The target was the SRPBCC domain-containing protein from Neisseria.

Target sequence: MQIITIELNIQAPAHTVWQCLTFPEHITGWNFAHESWHCPSAESDLRPGGRFSYRMEARDGSFGFDYSGVFDDIQAERSLHYHLDDGRTVAVKLLPQGGNATLLRESFQADAQHDADTQRNGWLAIAQNLARYAERQYAAGNRA

Starting nanobody, numbered sequentially rather than by an antibody scheme: EVQLVESGGGLVQAGGSLRLSCVASGITLSVYLTAWYRQPPGNERDWVATIPIFMTFYADSVKGRFTVSRDNAKNTLYLQMNSLEPEDTATYYCWDQMNGIWGQGTLVTVSS

All structures and outcomes below were computed, and none was measured in an experiment.

## Mutant 1: P52R

Predicted affinity fell with P52R. In the starting design, this CDR2 proline lay against target F65, and its backbone hydrogen-bonded to target H114. The mutant could not be placed reliably, perhaps because a long, charged side chain fitted poorly beside the aromatic ring.

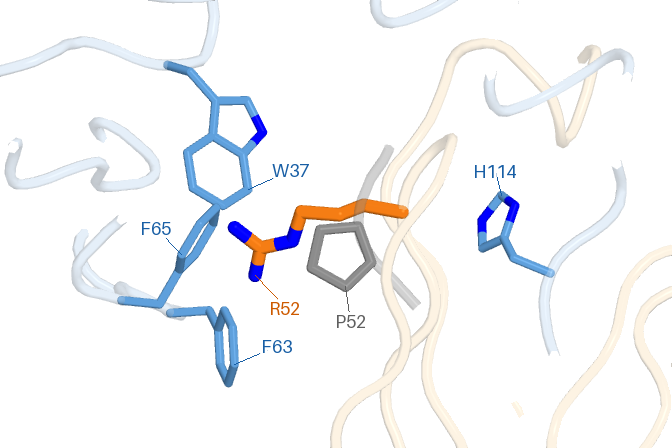
P52R overlaid on the earlier pose near target F65 and H114, with the old side chain gray, the new one orange and target residues blue. Each close-up shows one of several predicted models, with close polar atoms joined by dashes; the text follows the consensus of the predictions, so the two can differ.

## Mutant 2: I51T/F54W

The CDR2 pair I51T/F54W was predicted to be neutral. Threonine only grazed target H114, where isoleucine had packed. F54 had reached target M56, F65, Y67, W123 and I126 and made a backbone hydrogen bond to R88; tryptophan kept only W123 and I126. New contacts from binder Y32 and P52 to target W37 may have compensated. The starting sequence remained the working design.

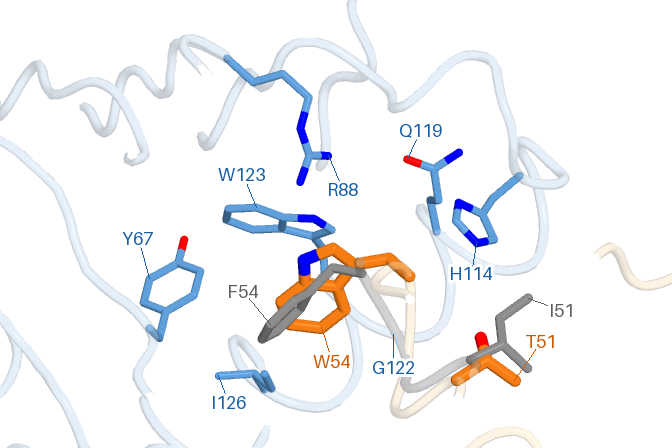
I51T/F54W with target Y67, H114, W123 and I126.

## Mutant 3: Y32S

The calculation disfavored Y32S. The CDR1 tyrosine had covered target loop residues A33 and H34, and with serine the binding mode became uncertain. So short a side chain probably could not supply that packing.

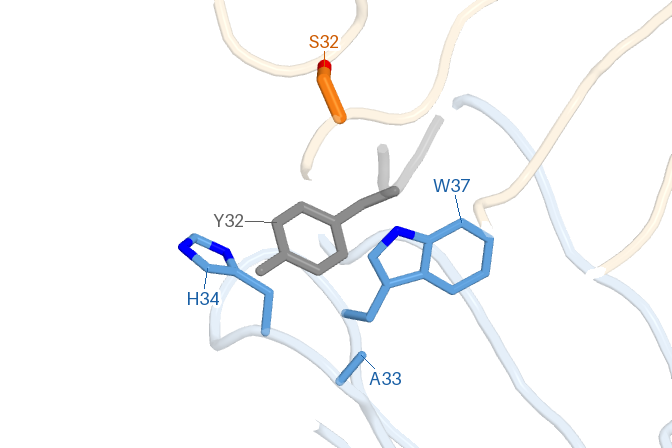
Y32S overlaid on the earlier pose beside target A33, H34 and W37.

## Mutant 4: P52N/F54L

P52N/F54L was expected to enhance affinity and became the working design. Asparagine kept the backbone hydrogen bond to target H114 but lost proline's contact with F65. Leucine also left F65, while retaining target M56, Y67, W123, I126 and the backbone bond to R88. Elsewhere, the backbone of binder Y32 bonded to target W37, and framework S69 met target Q113. A smaller, flexible hydrophobe may have settled better among the aromatic rings, although neither mutation was tested alone.

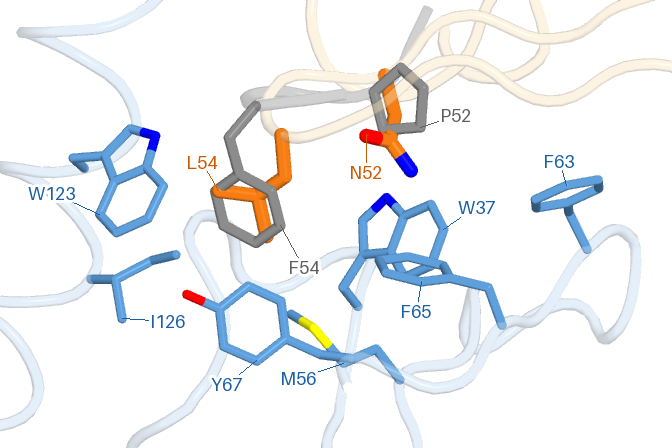
P52N/F54L among target M56, F65, Y67, W123 and I126.

## Mutant 5: F57Y

F57Y was predicted to be deleterious. The CDR2 phenylalanine had rested on target F63 and F65, whereas tyrosine yielded no dependable model of the complex. Its hydroxyl may have added unwelcome bulk and polarity at this hydrophobic patch.

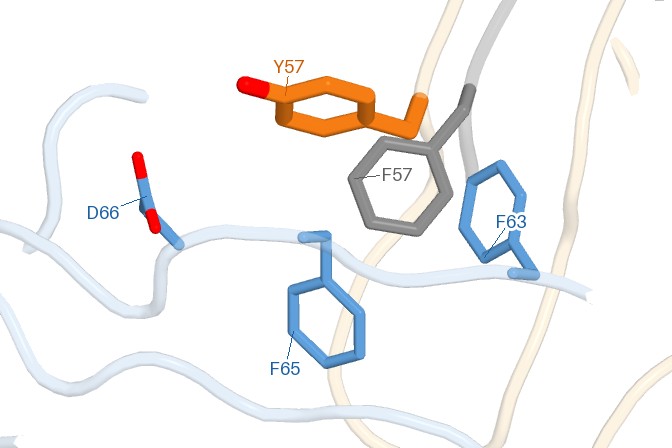
F57Y next to target F63, F65 and D66.

## Mutant 6: M55T

Predicted affinity dropped sharply with M55T. The CDR2 methionine had leaned on target F65, and the mutant had no well-defined position. Threonine, shorter and more polar, probably could not reproduce methionine's pliable contact with the ring.

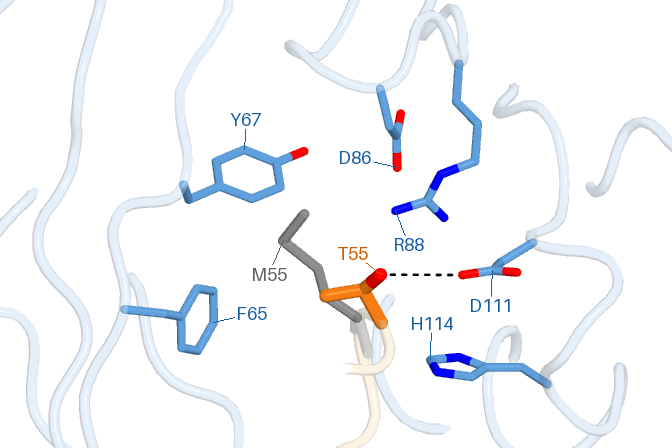
M55T near target F65, Y67 and R88.

## Mutant 7: L33P

L33P was predicted to destabilize the complex severely. The CDR1 leucine had bridged target W37 and F63, and no credible arrangement emerged without it. Proline has less reach and lacks a backbone NH, so it may have both removed packing and distorted the loop.

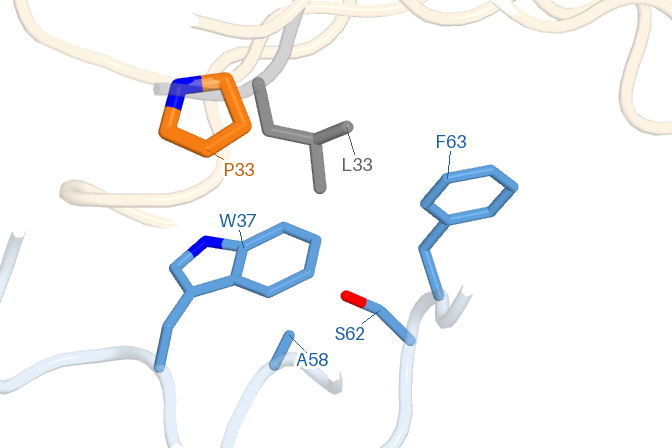
L33P beside target W37 and F63.

## Mutant 8: Y32R/T56I

The calculation strongly disfavored Y32R/T56I. Binder Y32 had packed on target A33 and H34 and bonded through its backbone to W37, while T56 in CDR2 had touched target Q113. The mutant's placement was unreliable. Either the new charge or a hydrophobe beside the polar Q113 could have been responsible.

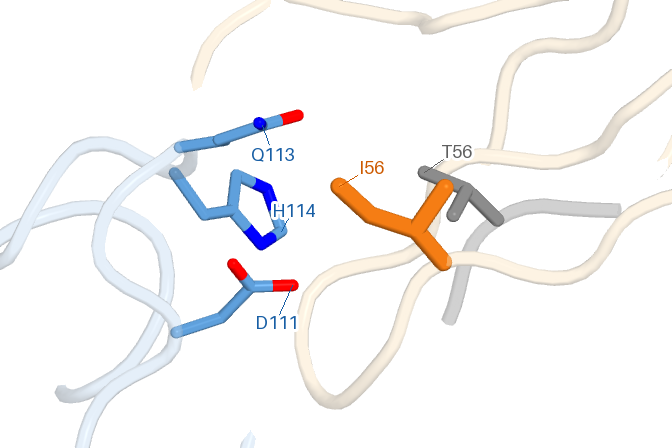
The T56I mutation with target D111, Q113 and H114.

## Mutant 9: L54V/F57V

L54V/F57V was expected to reduce affinity greatly. Binder L54 had occupied the cluster of target M56, Y67, W123 and I126, and F57 had covered target F63 and F65. The model found no convincing complex, plausibly because shortening both side chains left too little hydrophobic contact.

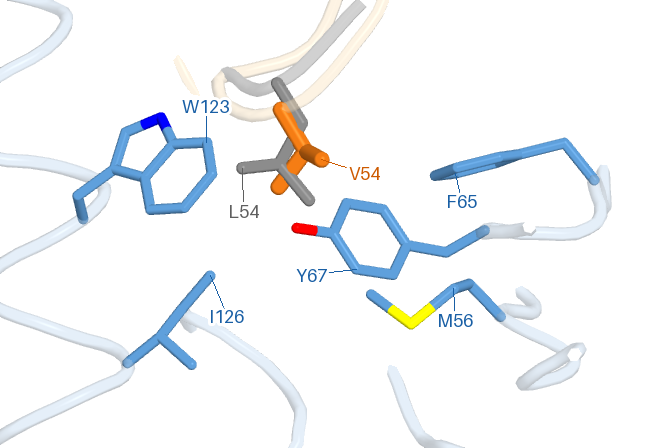
The L54V mutation amid target M56, F65, Y67, W123 and I126.

## Mutant 10: Y32I/M55Q

Y32I/M55Q was predicted to be highly deleterious. It replaced the tyrosine against target A33 and H34 and the methionine against target F65, leaving the interface unresolved. Glutamine is about as long as methionine, so together with M55T this suggested a need for nonpolar character at position 55, though Y32I may have contributed.

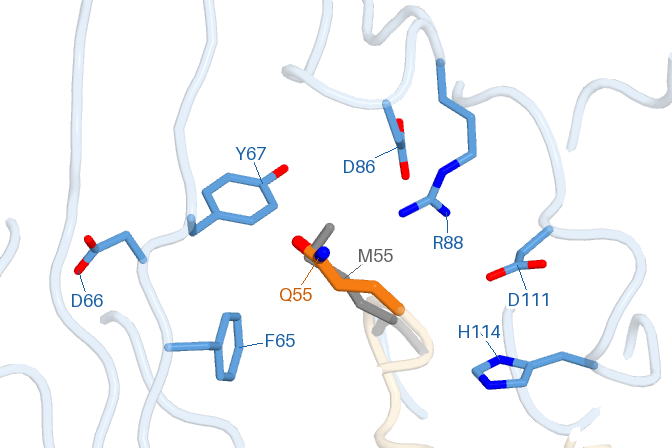
The M55Q mutation near target F65, Y67 and R88.

## Mutant 11: L54G/F57I

With L54G/F57I, predicted affinity fell steeply, and no trustworthy pose remained. Glycine removed the whole side chain that had reached target Y67, W123 and I126, and may have loosened CDR2. Isoleucine replaced the ring on target F63 and F65. This mutant alone could not separate the two effects.

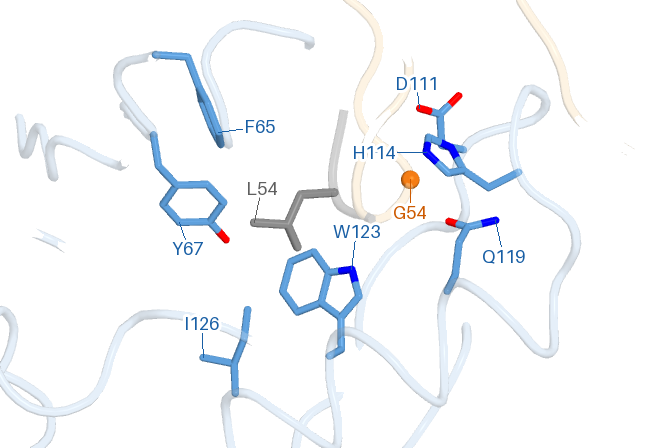
The L54G mutation overlaid on the earlier pose, facing target Y67, W123 and I126.

## Mutant 12: Y32Q/I51L

Y32Q/I51L left predicted affinity about the same and was not carried forward. Glutamine packed on target H34 and W37, giving up A33 and the backbone bond to W37. Leucine kept target H114 but lost Q113. Binder N52 gained target F65, T56 left target Q113, and Q97 traded packing on target D60 for a hydrogen bond to W37. These shifts apparently balanced, indicating that position 32 did not strictly need a ring.

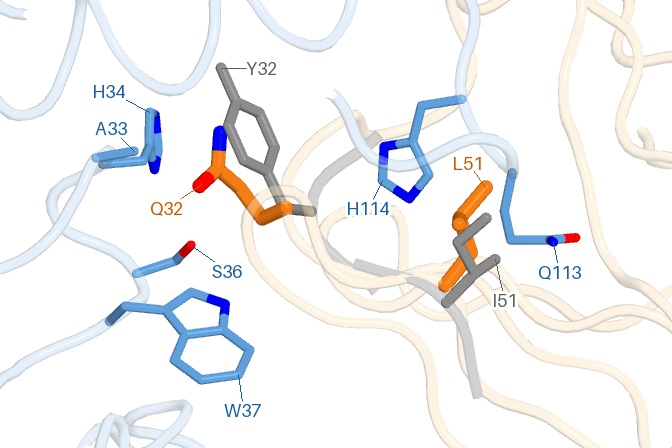
Y32Q/I51L with target H34, W37, Q113 and H114.

## Mutant 13: F57I

F57I was strongly favored by the calculation and joined the working design. Isoleucine touched target F63 and F65 just as phenylalanine had, and the gains appeared elsewhere. Binder N52 packed on target F65, the I53 backbone hydrogen-bonded to target W123, and framework R70 reached target H114. The more compact side chain may have let CDR2 seat more closely. This result also pointed to L54G as the likely liability in mutant 11.

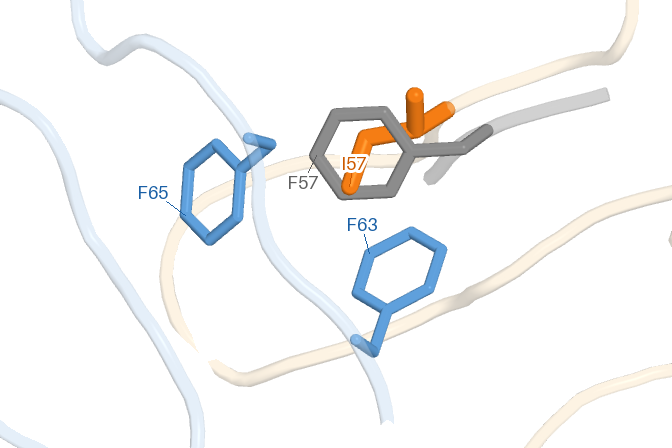
F57I against target F63 and F65.

## Mutant 14: T50A

Predicted affinity rose markedly with T50A, which was added to the working design. Like threonine, alanine at this CDR2 position contacted target F63. Binder I57 lost that ring, but W95 in CDR3 gained it, L54 reached target F65, and Q97 hydrogen-bonded to target W37. Removing a hydroxyl and some bulk probably allowed the surrounding residues to close in around F63.

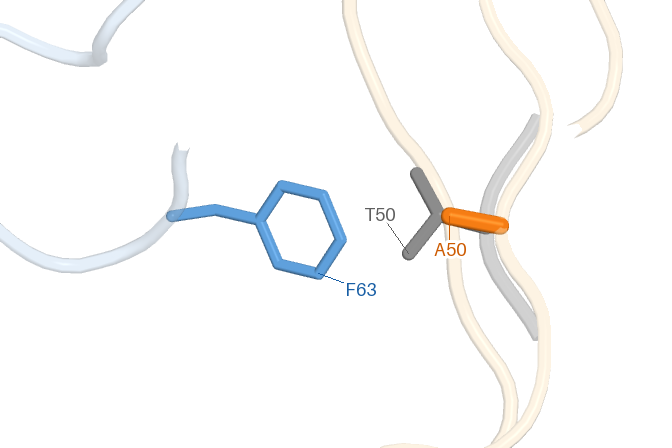
T50A beside target F63.

## Mutant 15: L33R/I57V

L33R/I57V was predicted to destabilize the complex greatly, and its geometry could not be established. Arginine introduced a charge where leucine had joined target W37 and F63, while valine trimmed the isoleucine touching target F65. Given L33P, losing the leucine seemed the likelier cause, but valine was never tested alone.

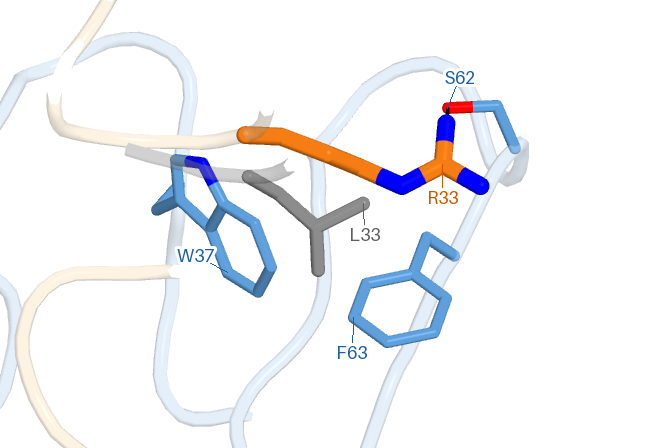
The L33R mutation near target W37, S62 and F63.

## Mutant 16: N52F/I57F

N52F/I57F was expected to reduce affinity substantially. Both original side chains had touched target F65, and the N52 backbone had bonded to target H114. No clear binding mode survived. Reversing the favorable F57I probably explained some of the loss, and a second ring beside F65 may have added crowding.

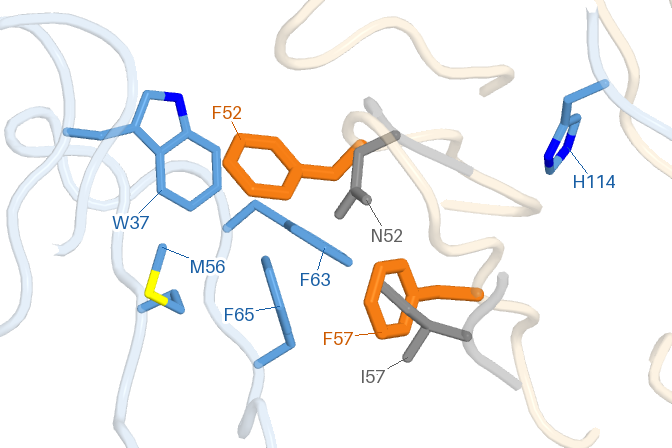
N52F/I57F around target F63, F65 and H114.

## The final design and the target's preferences

The best design was mutant 14, carrying T50A/P52N/F54L/F57I. It had a confidently modelled interface and far higher predicted affinity than the start.

Final sequence: EVQLVESGGGLVQAGGSLRLSCVASGITLSVYLTAWYRQPPGNERDWVAAINILMTIYADSVKGRFTVSRDNAKNTLYLQMNSLEPEDTATYYCWDQMNGIWGQGTLVTVSS

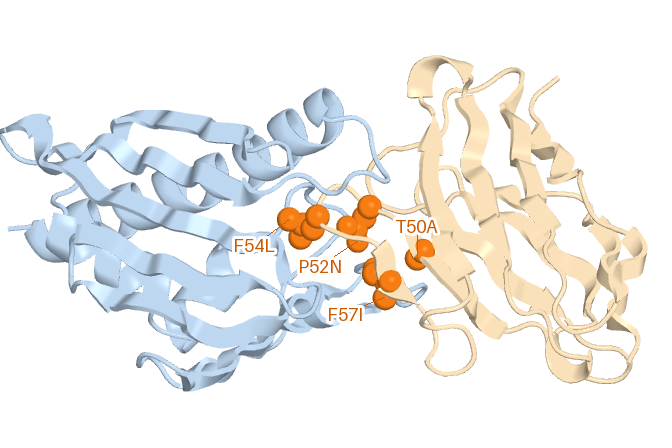
The whole final complex, with the target pale blue, the binder pale orange and the side chains that differ from the start as orange spheres.

The predictions favored compact, mostly nonpolar side chains against the target's aromatic surface, with CDR2 carrying much of the interface. Target F63 was best served by alanine at binder position 50, alongside L33, W47 and W95. Target F65 suited methionine at 55 and isoleucine at 57. Leucine at 54 reached from F65 to target Y67, W123 and I126, and a modest residue such as asparagine at 52 retained the backbone bond to target H114.

In CDR1, the calculation favored keeping leucine at 33 between target W37 and F63, and a side chain at 32 long enough to reach target H34, either tyrosine or, with I51L, glutamine. Polar contacts completed the model, including binder Q97 to target W37 and framework R70 and N72 to target Q113 and T118, though these positions were not varied.

The predictions argued against large side chains at binder position 52, aromatic rings at 57, polar residues at 55, serine at 32 and loss of the leucine at 33. Valine or glycine at 54 and arginine at 32 also looked risky, although that evidence came only from double mutants.